The target is a DNA-3-methyladenine glycosylase 2 family protein from Promicromonospora, possibly a single domain of it.

Target sequence: MSDAPAVTPTPTWGEVFPWFREVMAEDDAWYVGQVDSKTDIGIARLADAAVTRLKSLPVGRLFPAVRRVERLDELTWPKHRLLNALHRGGCFTGDDLSYMVIAEMLSWESVGPVIVKQILEVVALEEIRASTTR

Starting minibinder sequence: MLDELYEKFSRFVEVYEEMRDSPDFREKYEEFRRLKKEVIEAILEALEGSEDDPDALNRIFEILGELVRYAEENRQEKQRREREQ

Predicted structure:
């Protein structure tokens, strides 16, 4: 039996996002298995849970690493529309975004659950990146 | 516990009302943003301290809902003033 070489094991979704395990345990134990995977489906489900189940909380409560991002344009946005929505909402830094209540973002003009979920997927990837670089 | 939250929220509302009525909206906007962050921190602290008190939790979420309404009203007012010059 041998351990992995000097590379530190990547944490599971449940280790990076403890709140996600609690939310899934309330509704369906099946999702706990998805929390422990590093698939795009896991990221999408985590972002969906934040929007649908935890929208009364600020982004930084669920994704604390975002506060350390100096400018949001440093993140990789799959669509310019996502960053533009953040800028219109007054979020230019990670600190701005970390204090934004998710429900507040849903109230922005032309911003619905799909746009907010996509924003949170980018933020979740940053949280995972931050947790794996220690 | 809720006393600190109520105090910070009351000050946040005062600054919002001063800013709404002020010709110098931009100077007050940064103070409004700072106070919003302070209220959010107080909400998170109050949630931790009230986890087994449903009435306190309901009051905390009511304040959070009010904060969201004020923040959206303020964003709309900022955009309106920027258009008017």
């Amino acid at each position: 039996m041998s351990d992995a070489p000097a590379v530190t094991p990547t944490p599971t979704w449940g280790e990076v996002f403890p709140w996600f395990r609690e939310v899934m345990a309330e509704d369906d134990a099946w999702y706990v298995g998805q929390v422990d995977s590093k698939t795009d489906i896991g990221i999408a489900r985590l972002a969906d849970a934040a929007v649908t189940r935890l929208k009364s909380l600020p982004v930084g409560r669920l994704f604390p690493a975002v506060r350390r991002v100096e400018r949001l344009d440093e993140l990789t946005w799959p669509k310019h529309r996502l960053l533009n929505a953040l800028h219109r909402g007054g979020c230019f830094t990670g600190d701005d975004l970390s204090y934004m209540v998710i429900a507040e973002m849903l109230s922005w003009e032309s911003v619905g659950p799909v746009i907010v979920k996509q924003i949170l997927e980018v933020v979740a990837l940053e949280e995972i990146r931050a947790s794996t670089t220690r | 516990m809720l006393d600190e939250l109520y105090e910070k929220f009351s000050r946040f509302v005062e600054v919002y009302e001063e800013m709404r009525d002020s010709p110098d909206f931009r100077e007050k906007y940064e103070e409004f943003r700072r106070l919003k962050k302070e209220v959010i921190e107080a909400i998170l602290e109050a949630l931790e301290g009230s986890e087994d008190d449903p009435d306190a939790l309901n009051r905390i979420f009511e304040i959070l809902g009010e904060l969201v309404r004020y923040a959206e009203e303020n964003r709309q007012e900022k955009q309106r003033r920027e258009r008017e010059q």

No binder described here has been made or assayed; all structures and binding effects are computed predictions.

## Step 1: Lys37

The Lys37→Tyr variant is predicted to bind the target far worse than the reference, the best design so far, which here is the starting sequence. Lys37, on binder helix 2, forms a salt bridge with target Asp95 and lies against target Tyr99. Tyrosine cannot supply that positive charge, which may be why the variant has no reliable modelled pose. The reference is unchanged.

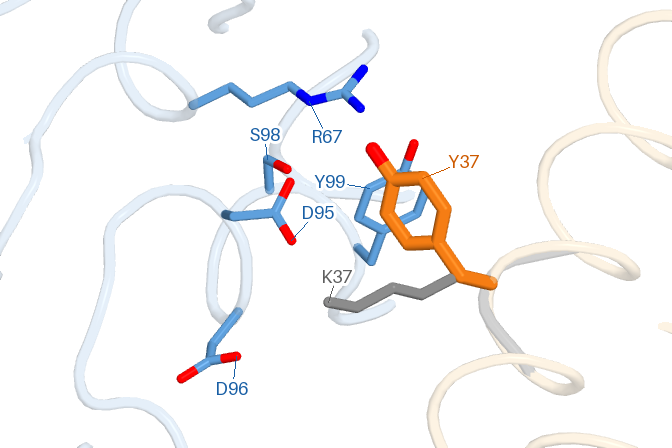
Lys37→Tyr superposed on the reference pose near target Asp95, Asp96 and Tyr99, with the old side chain gray, the new one orange and target residues blue. In every panel, a dashed line is a polar contact in that particular model; the discussion ignores those that don't recur across predictions.

## Step 2: Lys37 and Phe61

Lys37→Leu + Phe61→Leu likely gives a far poorer binder than the reference. Leucine at 37 keeps a hydrocarbon chain but has no charge to offer target Asp95. On binder helix 3, the Phe61 ring that rests on target Ser56 gives way to a smaller side chain. The model cannot place the variant with confidence, and either mutation could be responsible. Neither is kept.

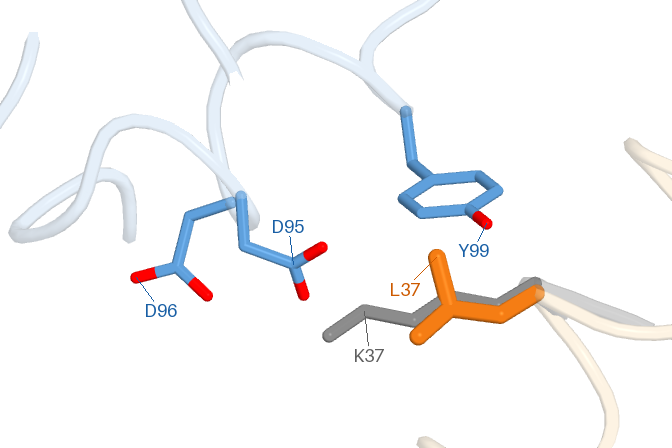
Lys37→Leu superposed on the reference pose beside target Asp95, Asp96 and Tyr99.

## Step 3: Ile40 and Val68

Ile40→Leu + Val68→Pro is predicted to destabilize the complex severely. Binder Ile40, on helix 2, contacts target Pro58 and Tyr99, while binder Val68, on helix 3, contacts target Val101 and Glu104. Proline lacks the backbone NH needed for helical hydrogen bonding, so it is the more obvious suspect, although the change in branching at 40 is not examined alone. No dependable pose emerges, and the reference stands.

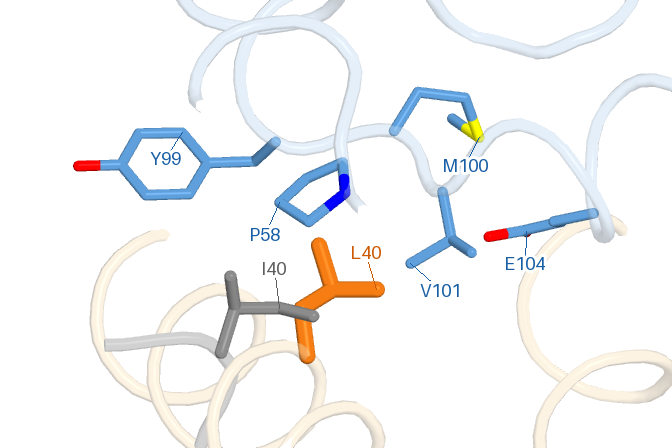
Ile40→Leu among target Pro58, Tyr99, Met100, Val101 and Glu104.

## Step 4: Lys37 and Leu44

When Lys37→Pro + Leu44→Gln is introduced into the reference, predicted binding is greatly weakened. Proline removes the salt bridge to target Asp95 and may distort binder helix 2. Further along that helix, glutamine puts a polar amide where Leu44 meets the nonpolar ring of target Pro58. Either could explain why the binder's placement becomes uncertain, and both are discarded.

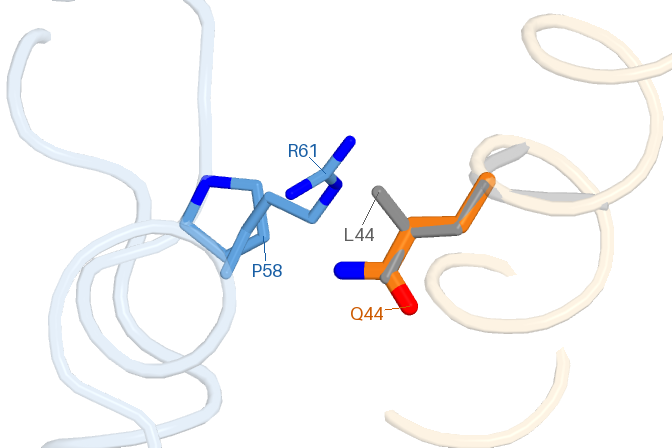
Leu44→Gln superposed on the reference pose near target Pro58 and Arg61.

## Step 5: Glu41 and Gln79

When Glu41→Ile + Gln79→Asn is introduced, the computed complex is weaker. Glu41, on binder helix 2, both lies against target Tyr99 and hydrogen-bonds to it; an isoleucine side chain cannot form that bond. Gln79, on binder helix 3, only grazes target Arg88, and asparagine has less reach. The loss at 41 seems the likelier cause, but the mutations are not separated and the pose is unresolved. The pair is dropped.

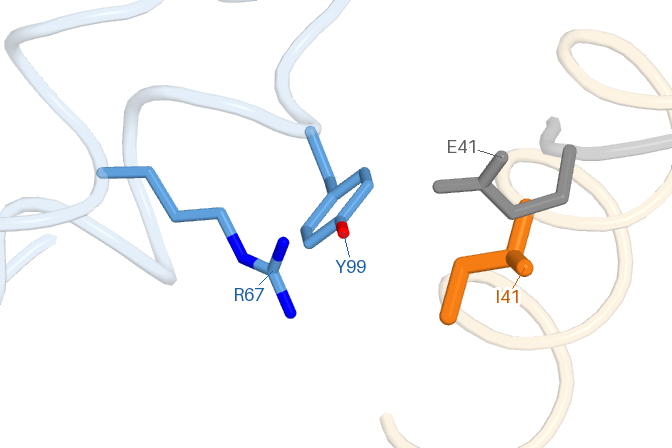
Glu41→Ile beside target Arg67 and Tyr99.

## Step 6: Lys37 and Glu72

The Lys37→Leu + Glu72→Asp variant probably binds the target much worse. Binder Glu72, on helix 3, hydrogen-bonds to target Ser107, which the shorter aspartate may not reach, and the salt bridge to target Asp95 is again removed. Every variant lacking Lys37 so far has no trustworthy pose, suggesting that its charge matters, though only the tyrosine replacement is examined alone. The starting design remains the reference.

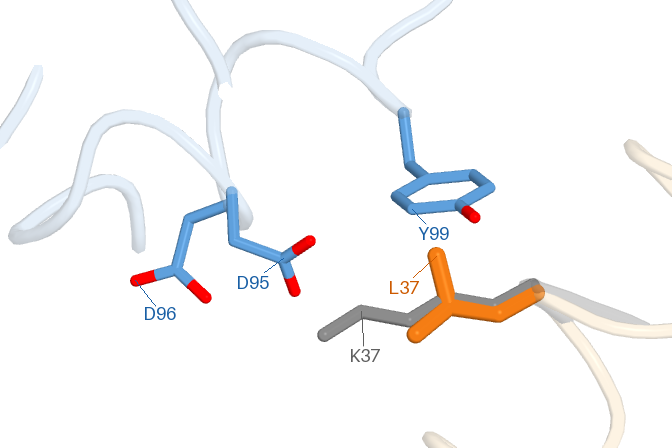
Lys37→Leu superposed on the reference pose near target Asp95, Asp96 and Tyr99.

## Step 7: Arg75

Arg75→Leu likely makes a better binder than the reference. Arg75, on binder helix 3, rests on target Trp108 without forming a salt bridge. Leucine keeps that contact and also reaches target Gly89. A compact nonpolar side chain plausibly suits the indole ring and the neighboring glycine better than a flexible, charged one. This variant becomes the reference.

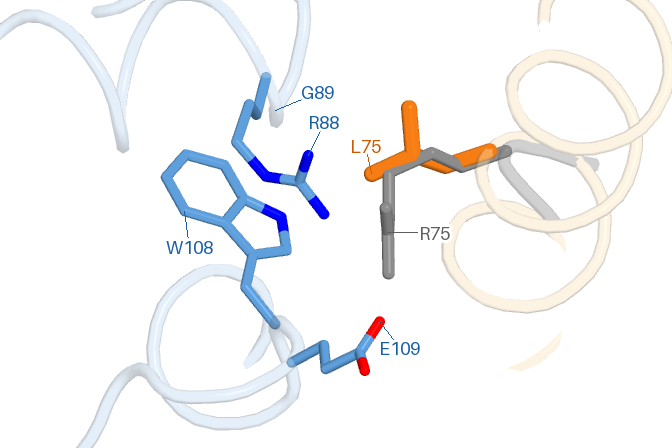
Arg75→Leu near target Arg88, Gly89, Trp108 and Glu109.

## Step 8: Leu64

Leu64→Asn is predicted to destabilize the complex greatly. Leu64, on binder helix 3, touches target Ser56 in the reference, and in the starting design also touches target Val101. Asparagine is similar in size, but its amide is a poor partner for a nonpolar neighbor and it favors helices less. These properties may explain the absence of a credible pose. Leucine stays in the reference.

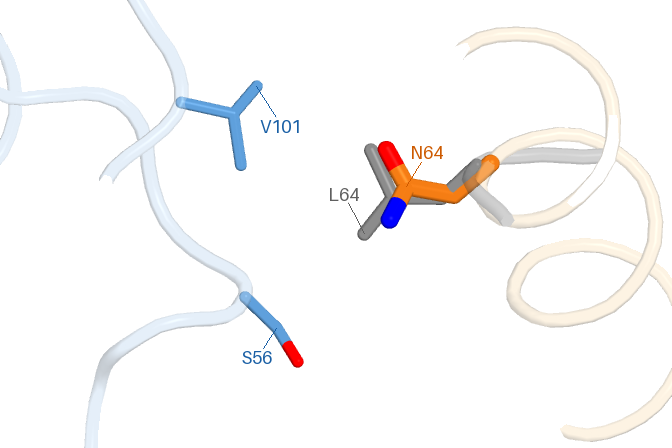
Leu64→Asn superposed on the reference pose beside target Ser56 and Val101.

## Step 9: Arg33 and Gln79

When Arg33→Ile + Gln79→His is introduced into the reference, predicted binding improves. On binder helix 2, Ile33 gives up the arginine's salt bridge with target Asp96 and makes no lasting target contact. Where Gln79 only brushes target Arg88, His79 lies against it and hydrogen-bonds to both its side chain and its backbone. This attachment may drive the gain, although neither mutation is isolated; the Arg33 salt bridge appears dispensable in this combination. Both are carried forward.

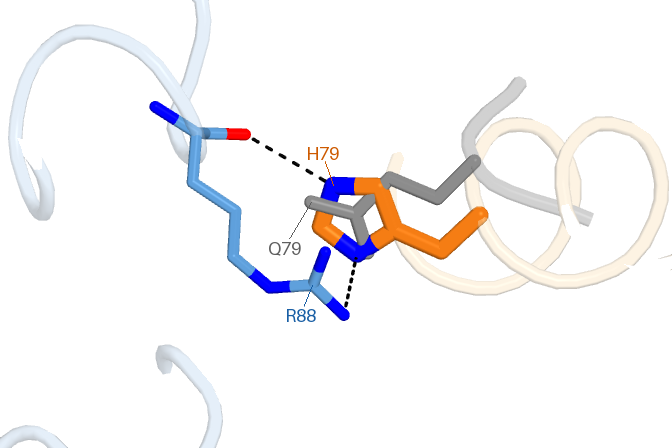
Gln79→His beside target Arg88.

## Step 10: Ala71

When Ala71→Leu is introduced, the modelled complex is weaker. Ala71, on binder helix 3, sits against target Glu104, and leucine extends the contact to target Val101. However, binder Val68 shifts from target Val101 to Ser56, binder Leu44 leaves target Pro58, and binder Lys37 loses a salt bridge with target Asp96. Binder Leu75 gains contact with target Glu104, but binder Glu82 approaches the like charge of target Glu109. The extra bulk seems to displace the binder, and alanine is retained.

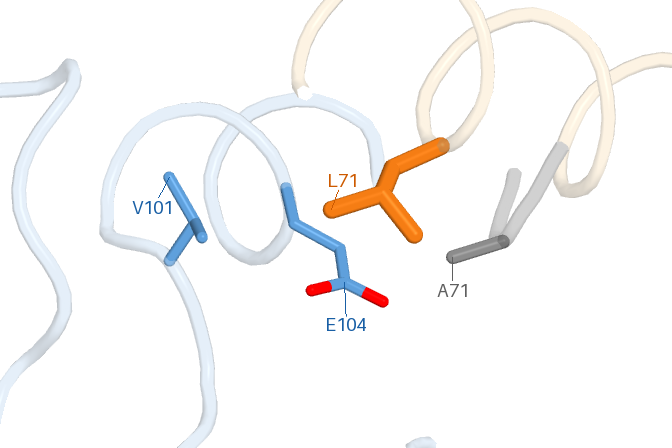
Ala71→Leu near target Val101 and Glu104.

## Step 11: Leu64 and Val68

The Leu64→Phe + Val68→Leu variant is expected to bind the target far worse. Phe64 touches target Val101 as well as Ser56, and Leu68 keeps the valine's contacts with target Val101 and Glu104. Further along helix 3, binder Ala71 separates from target Glu104 and binder Glu72 from target Ser107. Together, the larger side chains may prop the helix away from the surface. The reference is unchanged.

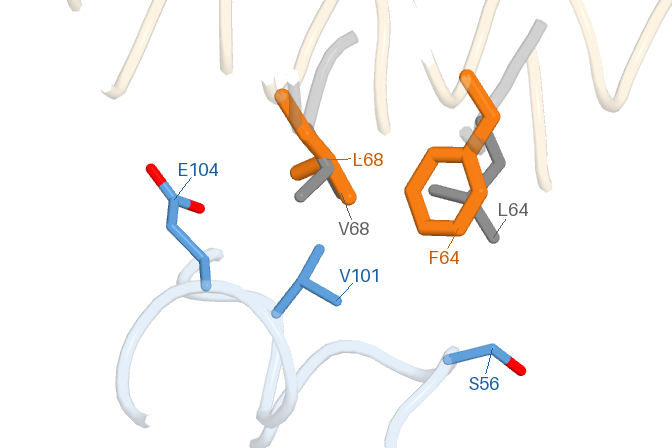
Leu64→Phe + Val68→Leu against target Ser56, Val101 and Glu104.

## Step 12: Lys36 and Glu72

Lys36→Ala + Glu72→Thr likely yields a much poorer binder than the reference. Alanine abolishes the salt bridge between Lys36, on binder helix 2, and target Glu104. Threonine shortens the binder side chain that rests on target Ser107 and is less favorable in a helix. The lost charge pair is a plausible cause, but the variant cannot be positioned reliably and the effects are not separable. Neither mutation is adopted.

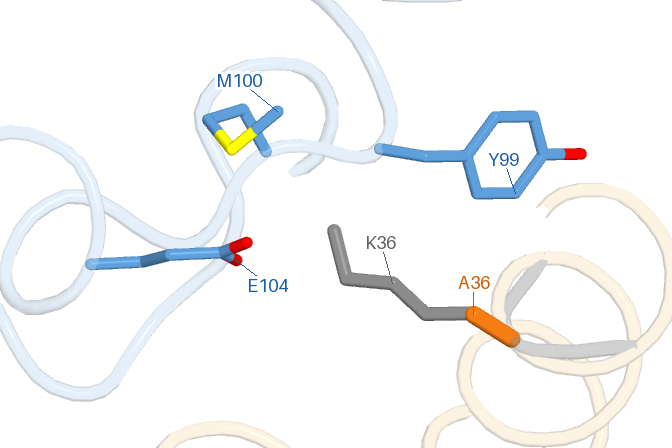
Lys36→Ala superposed on the reference pose near target Tyr99, Met100 and Glu104.

## Step 13: Glu66 and Glu72

Glu66→Gln + Glu72→Lys is predicted to stabilize the complex. Position 66, on binder helix 3, has no persistent target contact with either residue, and Lys72 lies against target Ser107 just as glutamate does. The contacts therefore do not explain the gain. Both mutations make the binder less negative, which might suit a surface bearing target Asp95, Asp96 and Glu104. The pair enters the reference.

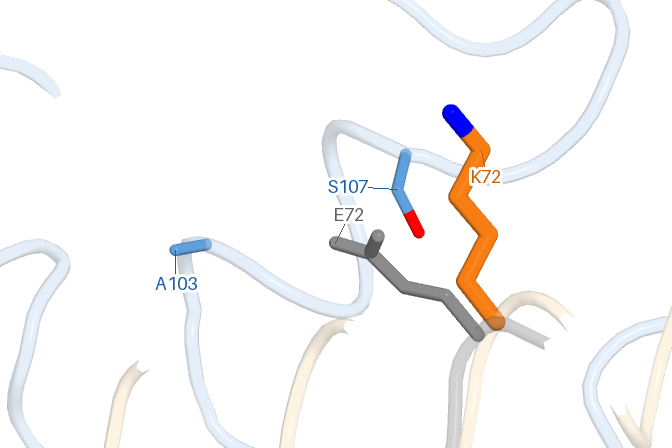
Glu72→Lys near target Ala103 and Ser107.

## Step 14: Met19 and Leu64

When Met19→Val + Leu64→Thr is introduced into the reference, computed binding is improved. Position 19, on binder helix 1, makes no sustained target contact before or after. Leu64 touches target Ser56 and Val101 in the current reference, whereas Thr64 touches only Val101. Threonine may fit because it offers a methyl group, unlike asparagine, without the bulk of phenylalanine. The contacts alone do not account for the improvement, and Val19 may contribute indirectly. Both mutations are kept.

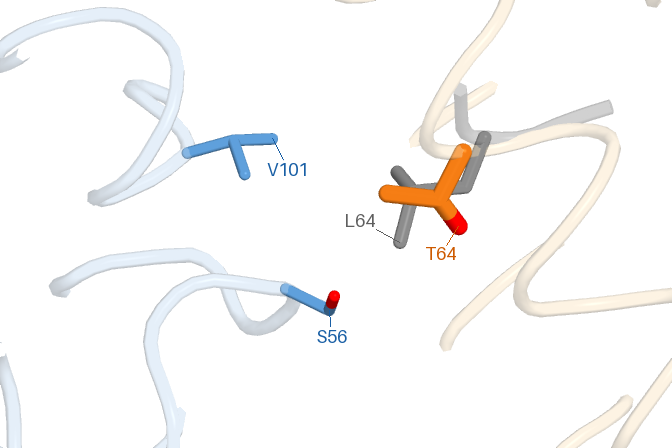
Leu64→Thr beside target Ser56 and Val101.

## Step 15: Phe61 and Leu67

When Phe61→Glu + Leu67→Asn is introduced, the predicted complex is far weaker, with no well-defined pose. Glutamate replaces the binder ring resting on target Ser56 with a charged group. Binder Leu67, also on helix 3, only skims target Val101 and Glu104, but a polar replacement could disturb the binder's own packing. Either change may be at fault, and the reference stands.

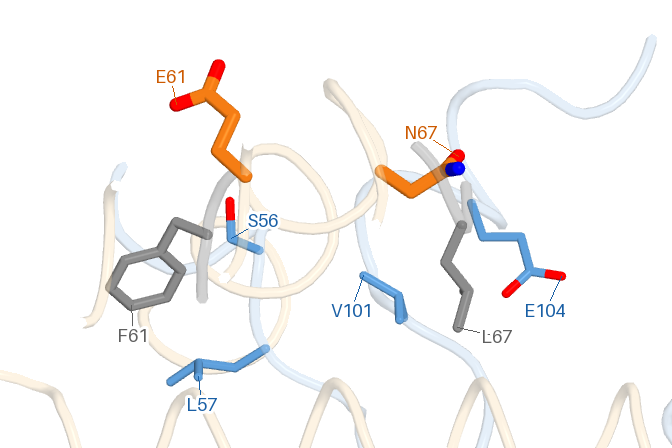
Phe61→Glu + Leu67→Asn superposed on the reference pose near target Ser56, Leu57, Val101 and Glu104.

## Step 16: Leu75

The Leu75→Gln variant probably binds the target worse. Glutamine hydrogen-bonds to the backbone of target Gly89 but loses the leucine's packing against Gly89 and Trp108. Since leucine is favored over both arginine and glutamine, nonpolar contact appears more valuable here than a polar group. Leu75 is retained.

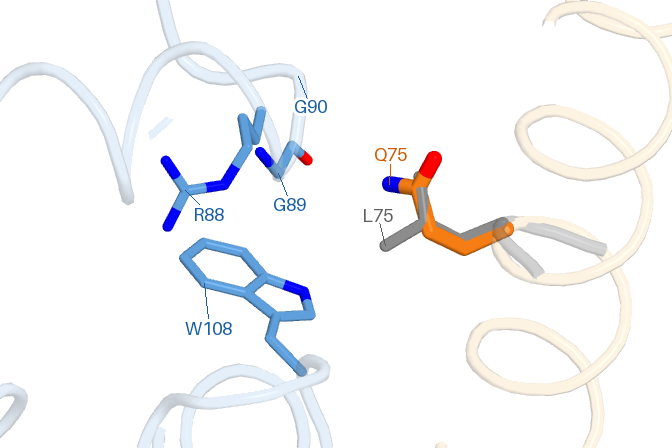
Leu75→Gln near target Arg88, Gly89, Gly90 and Trp108.

## Step 17: Glu7 and Ile40

Glu7→Arg + Ile40→Val is likely on par with the reference. Position 7, on binder helix 1, has no stable target contact in either form, and Val40 preserves the isoleucine's contacts with target Pro58 and Tyr99. Binder Lys36 trades a hydrogen bond to the target Tyr99 backbone for packing against target Glu104, and binder Glu41 loses a salt bridge with target Arg67. The smaller branched residue seems tolerated in this pairing, but the reference is not replaced.

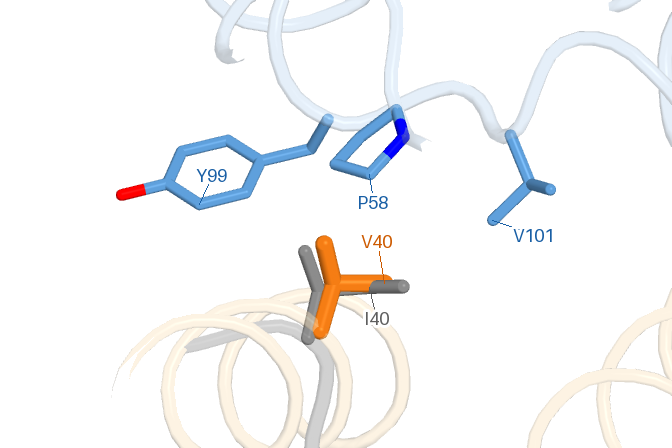
Ile40→Val among target Pro58, Tyr99 and Val101.

## Final design and target preferences

The best design is the step 14 variant, carrying Met19→Val + Arg33→Ile + Leu64→Thr + Glu66→Gln + Glu72→Lys + Arg75→Leu + Gln79→His. It has a confidently modelled interface and is predicted to bind far better than the starting design.

Final sequence: MLDELYEKFSRFVEVYEEVRDSPDFREKYEEFIRLKKEVIEAILEALEGSEDDPDALNRIFEITGQLVRYAKENLQEKHRREREQ

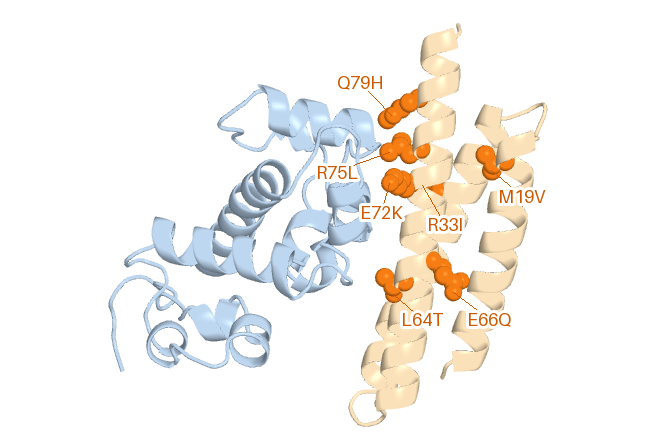
The final complex, with the target pale blue, the binder pale orange and side chains that differ from the start shown as orange spheres.

On binder helix 2, the predictions favor complementary charges beside nonpolar packing. Lys36 pairs with target Glu104, Lys37 with target Asp95 and Asp96, and Glu41 with target Arg67 while hydrogen-bonding to target Tyr99. Isoleucine or valine at binder position 40 covers target Pro58 and Tyr99, and binder Leu44 meets target Pro58 and Arg61.

On helix 3, they favor binder Phe61 against target Ser56, followed by compact Thr64, Val68 and Ala71 over the target's Val101 to Glu104 stretch. Beyond these, the binder is best served by a long side chain such as Lys72 at target Ser107, nonpolar Leu75 at target Gly89 and Trp108, and hydrogen-bonding His79 at target Arg88. Binder Arg83 remains near that same arginine, a possible repulsion left unexplored.

The predictions disfavor removing the charges at binder positions 36, 37 and 41, replacing Phe61, placing proline in the contact helices, putting an amide at 64 or 75, and adding bulk at 64, 68 and 71. Several of these cautions rest only on paired mutations. An added local contact is not favored when it costs the binder its fit elsewhere.